A nanobody against methylated-DNA–[protein]-cysteine S-methyltransferase

The nanobody covers a surface of loops and flanking helices on methylated-DNA–[protein]-cysteine S-methyltransferase, a DNA repair protein. Small polar residues and exposed backbone lie there beside aliphatic side chains, lysines and arginines.

The target sequence is: MNLKGTKFQIKVWNYLKKIPKGEIRTYLQVAKAIGKPKAHRAVANAIGKNPYAPKIPCHRVIRSDGGLGGYSGRGGIKTKLRLLRSEKVNI

The starting nanobody is: QVQLQESGGGLVQSGGSLRLSCAASRNISSLYIVGWYRQAPGNQRELVASILSNGLADYVDSVKGRFTISRDIAENTVYLQMNSLNPEDTAVYYCKGRRLRGNAEYNYWGKGTQVTVSS

The predicted pose of the binder on its target:
């Protein structure tokens, strides 16, 4: 898959591809995983700009307090919840 | 309904340790995330650490390396091990669990347990 975006966006999106179906991560965990532990807000912005949803699974990322955050794909939060339930995430 | 009850708070000297427990009245696995929060006098309640149902944990910077959140599914309990405590950790500590069912979000708070760290 040939991703188009900034170097930071592509780093974030490449990590999201590694999140298994049925699992979730927090924005902070994504930031830590890409070696940028102080950048969770920038990570959230990059995830929100993902133009490859749902193939790049941005719906699998939530906030550290458990808030679902946003979903930039069609249908917003309701679609994010539906995708997570269809993937049998315990939500 | 899930009821959460904290225990394990108390008075401890600076540099000491405490372990907080958050016991759930029913299957803790129904909560996709459990978090520990704290509130010092005059401050807002703030997240300290959280654990997802898959066991992955997050910590705020001020407690990294000192605090560990963990979960015992068989005991329906989430723990917060607090090491190297300092007076800035003094607060009421609250446990919070979140559940999504259908399109509804449910939040369950414990009543809190006091932690006091003396110099």
């Amino acid at each position: 898959m040939n991703l188009k975006g900034t170097k930071f966006q592509i780093k974030v999106w490449n990590y999201l591809k590694k999140i298994p179906k049925g699992e979730i991560r927090t924005y902070l965990q994504v930031a830590k995983a890409i070696g940028k532990p102080k950048a969770h807000r920038a990570v959230a912005n990059a995830i929100g700009k993902n133009p490859y949803a749902p193939k790049i699974p941005c719906h699998r990322v939530i906030r550290s307090d458990g808030g679902l955050g946003g979903y930039s794909g069609r249908g917003g939060i309701k679609t994010k919840l539906r995708l997570l339930r269809s993937e049998k995430v315990n939500i | 309904q899930v009821q959460l009850q904290e225990s394990g708070g108390g008075l401890v000297q600076s540099g000491g340790s405490l372990r907080l427990s958050c016991a759930a009245s029913r299957n803790i696995s129904s909560l996709y995330i459990v978090g520990w929060y704290r509130q010092a006098p005059g401050n807002q309640r703030e997240l300290v650490a959280s654990i997802l149902s898959n066991g992955l944990a997050d910590y705020v910077d001020s407690v990294k390396g000192r605090f560990t959140i963990s979960r015992d599914i068989a005991e329906n309990t989430v723990y917060l091990q607090m090491n190297s405590l300092n007076p800035e950790d003094t607060a009421v500590y609250y446990c919070k669990g979140r559940r999504l069912r259908g399109n509804a979000e449910y939040n369950y708070w414990g009543k809190g347990t006091q932690v006091t760290v003396s110099s």

Residues are numbered sequentially along each chain, without an antibody numbering scheme. Every structure and outcome here comes from computation, and none is measured in a laboratory. Each design adds one mutation to the baseline, the best design so far.

1. Leu100→Val, in the binder's CDR3, is strongly disfavored by the calculation. Leucine rests against target Leu68 and Ile91, whereas the shorter valine keeps Ile91 but trades Leu68 for Leu81. Contacts also rearrange farther away: binder Ser50 loses its hydrogen bond to target Ser64, and binder Asp58 gains a salt bridge to target Lys32. Valine may fill this hydrophobic patch too poorly to hold the original fit.

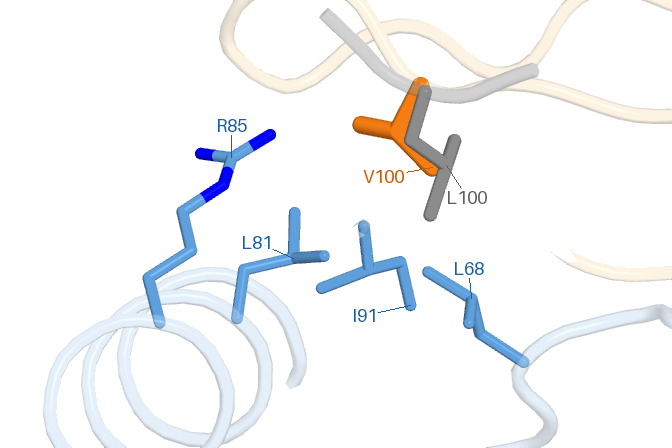
Leu100→Val, with the old side chain in gray, the new one in orange, and target Leu68, Leu81, Arg85 and Ile91 in blue. Each close-up shows one of several predicted models, with close polar atoms joined by dashes; the discussion ignores those that don't recur across predictions.

2. With Asn54→Leu in CDR2, predicted binding is greatly reduced. Asparagine only grazes target Ile24 and Arg25. Leucine lies against target Glu23, and the salt bridge between binder Asp61 and target Lys38 disappears. A nonpolar group beside a carboxylate is plausibly a poor match, though that hardly explains so large a loss.

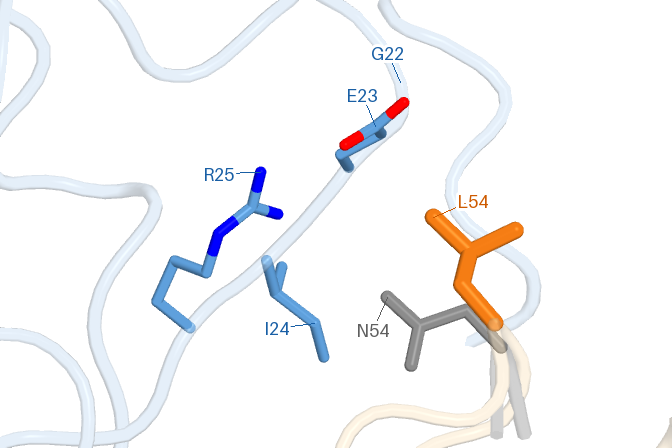
Asn54→Leu beside target Glu23, Ile24 and Arg25.

3. Asp58→His, also in CDR2, is predicted to destabilize the complex severely. Aspartate hydrogen-bonds to target Thr26, Gln29 and Ser64 and touches Leu28. The histidine design yields no reliable binding geometry, so its contacts cannot be described. A bulkier ring probably cannot replace a compact carboxylate that accepts several hydrogen bonds at once.

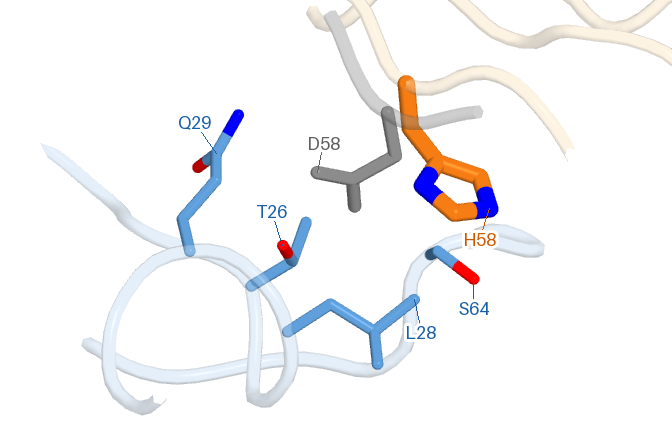
Asp58→His among target Thr26, Leu28, Gln29 and Ser64.

4. Asn103→Phe in CDR3 improves predicted binding. Asparagine scarcely reaches target Leu81 and Arg85, while phenylalanine settles against Lys78 and Leu81 on the same helix. Covering leucine and the hydrocarbon stem of lysine likely outweighs the contact lost between binder Leu56 and target Gln29. This design becomes the baseline.

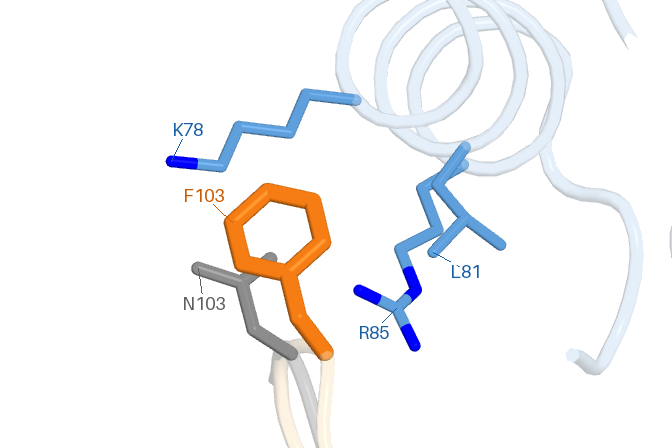
Asn103→Phe near target Lys78, Leu81 and Arg85.

5. Phe103→Leu is computed to be highly unfavorable. Leucine retains the contact with target Lys78 but gives up Leu81. This suggests that hydrophobic character alone is insufficient here, and that shape or reach matters. Phenylalanine stays.

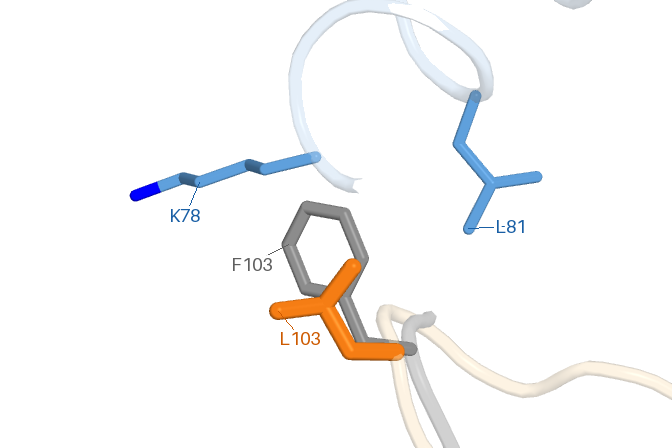
Phe103→Leu beside target Lys78 and Leu81.

6. Tyr32→Asp in CDR1 sharply reduces predicted binding. Tyrosine lies against target Ile62, Gly66 and Ile91 and hydrogen-bonds to the Gly66 backbone. Aspartate instead forms a salt bridge with target Lys88, and the nanobody shifts. Despite some new contacts, binder Ser29 loses its hydrogen bond to target Asn90, and binder Arg98 its links to target Asp65. The new ion pair apparently cannot replace a ring that supplies both packing and a hydrogen bond.

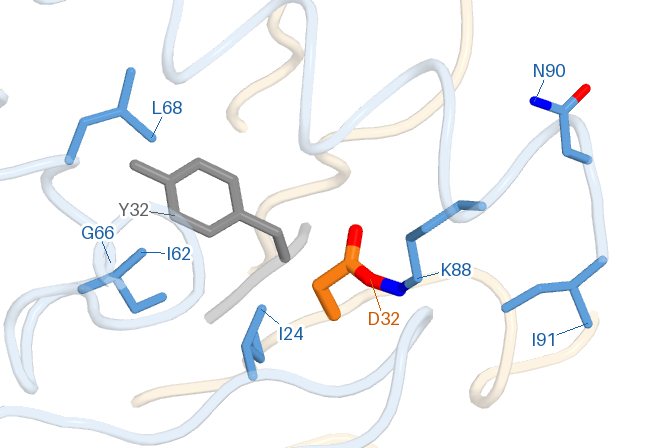
Tyr32→Asp with target Ile62, Gly66, Lys88, Asn90 and Ile91.

7. The calculation favors Glu105→Ala in CDR3. Glutamate only brushes target Gly66, and alanine makes no lasting target contact, so the effect seems indirect. Binder Arg98 gives up its salt bridge and hydrogen bond to target Asp65 and bonds to the Gly66 backbone. Binder Lys96 takes over the Asp65 backbone, and binder Leu100 reaches target Leu81. Removing a negative charge may free the two basic side chains to rearrange. Ala105 joins Phe103 in the baseline.

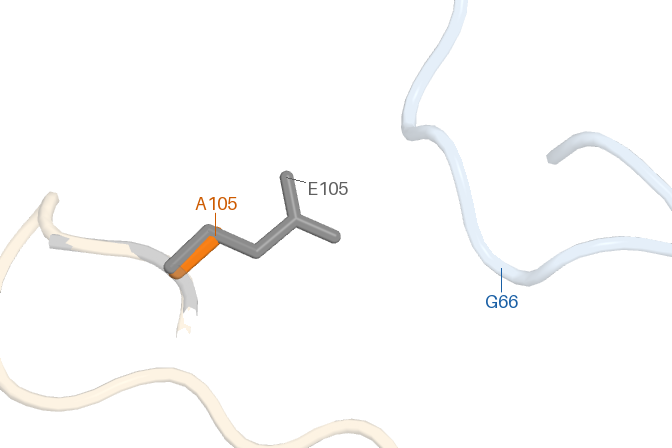
Glu105→Ala near target Gly66.

8. Ile33→Leu in CDR1 is predicted to destabilize the complex. Isoleucine touches target Gly66, and leucine touches both Gly66 and Asp65. The contacts do not explain the loss, although the altered branching might crowd this polar loop.

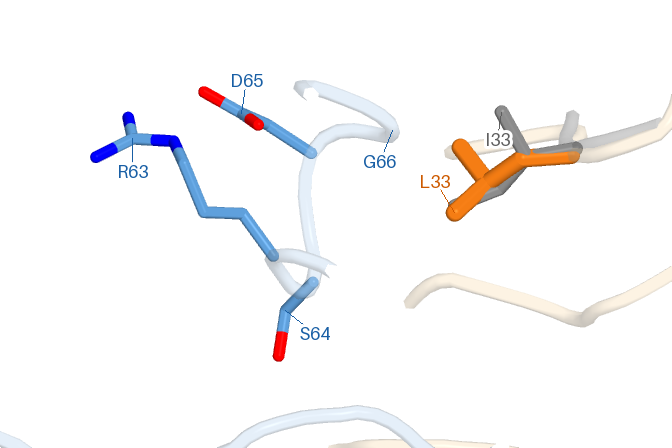
Ile33→Leu against the target loop from Arg63 to Gly66.

9. Phe103→Tyr leaves predicted binding essentially unchanged. In the current baseline, phenylalanine contacts target Lys78, Leu81 and Arg82, and tyrosine keeps the first two. The added hydroxyl seems to bring no net benefit, and the baseline retains phenylalanine.

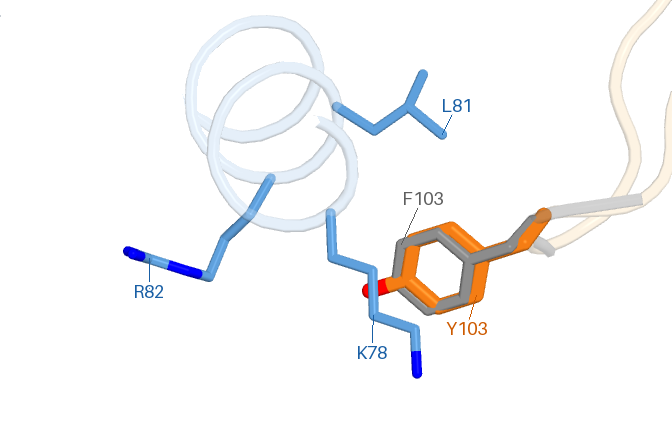
Phe103→Tyr alongside target Lys78, Leu81 and Arg82.

10. Asp58→Phe is heavily disfavored by the calculation. The ring still touches target Leu28 and Ser64, but the hydrogen bonds to Thr26, Gln29 and Ser64 vanish. Binder Lys96 also loses its bond to target Asp65. Nonpolar bulk probably leaves the target's polar groups without partners.

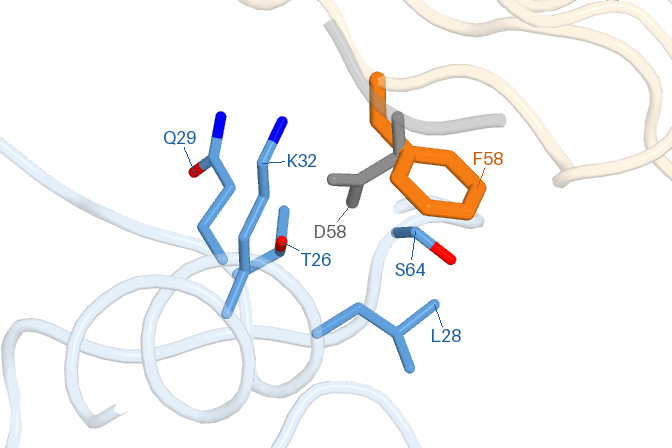
Asp58→Phe with target Thr26, Leu28, Gln29, Lys32 and Ser64.

11. With Asp58→Leu, predicted binding is greatly reduced. Leucine likewise contacts only target Leu28 and Ser64 and makes none of the hydrogen bonds. Since it branches like aspartate and is closer in size than phenylalanine, the result points to the missing carboxylate as the problem common to all three replacements.

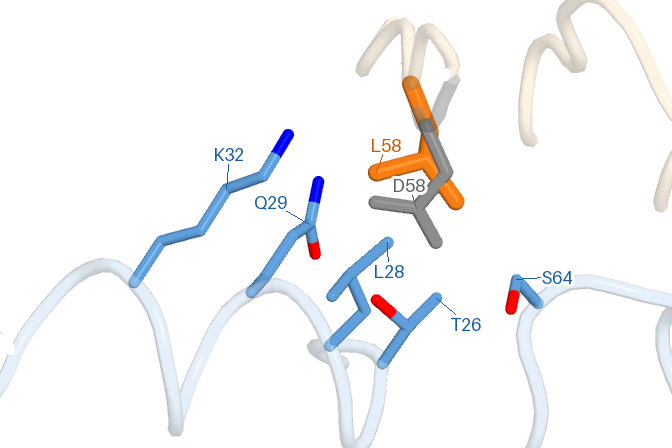
Asp58→Leu amid target Thr26, Leu28, Gln29, Lys32 and Ser64.

12. Leu100→Tyr is predicted to stabilize the complex. Both side chains contact target Leu68, Leu81 and Ile91, so no new partner accounts for the gain. The larger ring may cover the same patch more completely, which would also fit the loss seen with the smaller valine. Tyr100 is carried forward with Phe103 and Ala105.

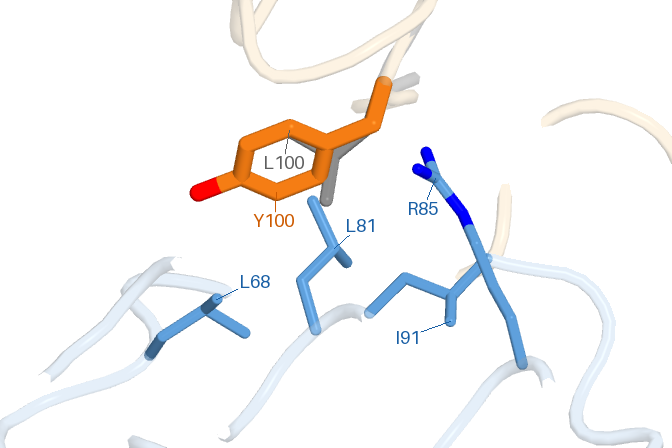
Leu100→Tyr beside target Leu68, Leu81, Arg85 and Ile91.

13. Ala57→Val in CDR2 is computed to be unfavorable. Alanine hardly meets target Gln29, whereas the valine's backbone hydrogen-bonds to it. That added bond leaves the outcome unexplained. One possibility is that a β-branched residue strains the segment carrying binder Asp58.

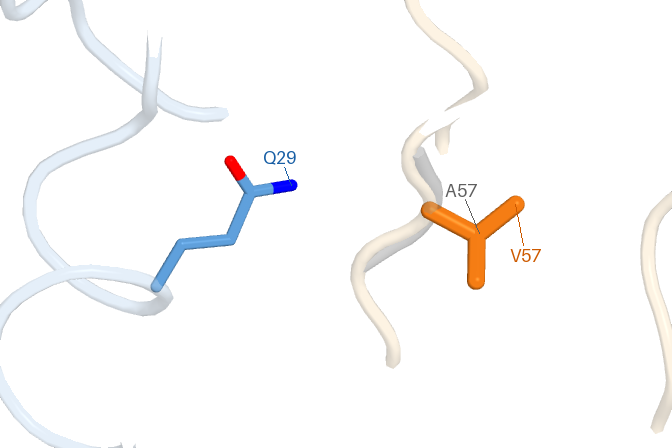
Ala57→Val next to target Gln29.

14. Ser50→Pro in CDR2 reduces predicted binding. Serine hydrogen-bonds to the backbone of target Ser64, while proline, which has no donor, only skims that residue. Binder Asp58 loses its bonds to target Thr26 and Gln29 and gains a salt bridge to Lys32. Serine therefore may help to position Asp58 as well as making its own bond.

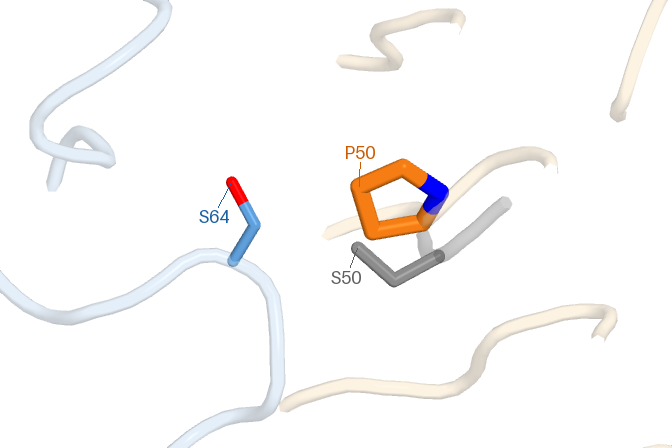
Ser50→Pro beside target Ser64.

15. After Phe103→Asp, predicted binding is about the same. The ring's packing against target Lys78, Leu81 and Arg82 gives way to glancing contacts with Lys78, Leu81 and Arg85. Attraction between the carboxylate and this basic helix might compensate, an option that asparagine and leucine lack, although no salt bridge appears. Phenylalanine remains in the baseline.

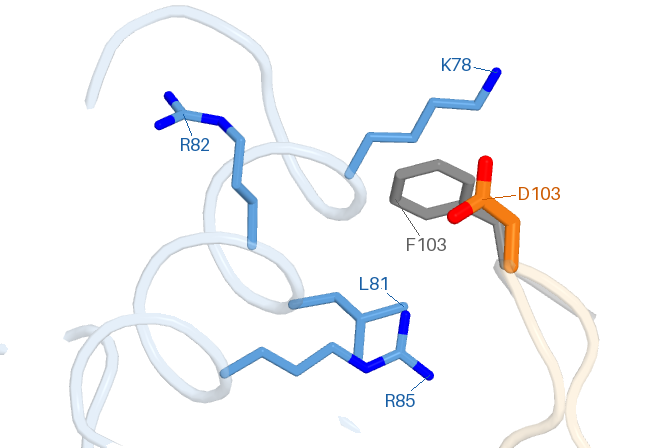
Phe103→Asp near target Lys78, Leu81, Arg82 and Arg85.

16. The calculation disfavors Leu56→Ile in CDR2. Leucine spans target Arg25 and Gln29, but isoleucine reaches only Arg25. The two are equal in size, so the position of the branch probably decides the fit.

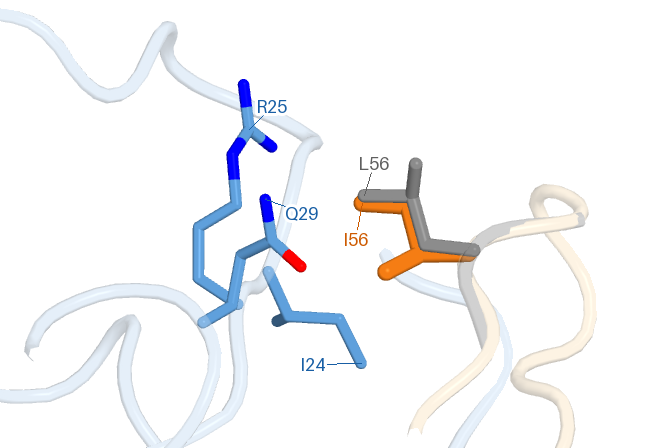
Leu56→Ile with target Ile24, Arg25 and Gln29.

The best design overall is design 12, which combines Leu100→Tyr, Asn103→Phe and Glu105→Ala. Its predicted binding is greatly improved over the start, and its interface is modelled with confidence.

Its sequence is: QVQLQESGGGLVQSGGSLRLSCAASRNISSLYIVGWYRQAPGNQRELVASILSNGLADYVDSVKGRFTISRDIAENTVYLQMNSLNPEDTAVYYCKGRRYRGFAAYNYWGKGTQVTVSS

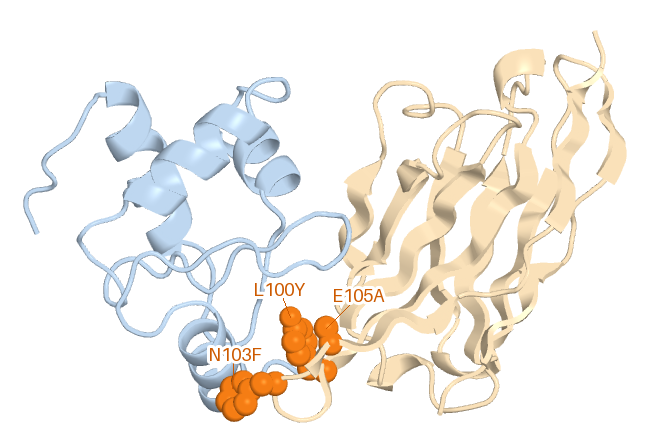
The final complex, with the target in pale blue, the binder in pale orange, and the side chains from Leu100→Tyr, Asn103→Phe and Glu105→Ala as orange spheres.

Against this target, the predictions favor a polar anchor combined with aromatic packing. The anchor is binder Asp58, whose hydrogen bonds reach target Thr26, Gln29 and Ser64, supported by a small donor at binder position 50. Binder Tyr32 covers target Ile62, Gly66 and Ile91, and tyrosine is the best of the residues tried at binder position 100 for the patch of target Leu68, Leu81 and Ile91. At binder position 103, phenylalanine or tyrosine suits the target helix, though aspartate does about as well. Alanine is preferred to glutamate at binder position 105, with binder Lys96 and Arg98 bonding to the target backbone at Asp65 and Gly66.

The calculations argue against replacing binder Asp58 or Tyr32, shrinking position 100, or placing leucine at 54 or 103 or proline at 50. Even conservative swaps at binder Ile33, Leu56 and Ala57 are disfavored, and an extra contact or salt bridge does not by itself mean better predicted binding.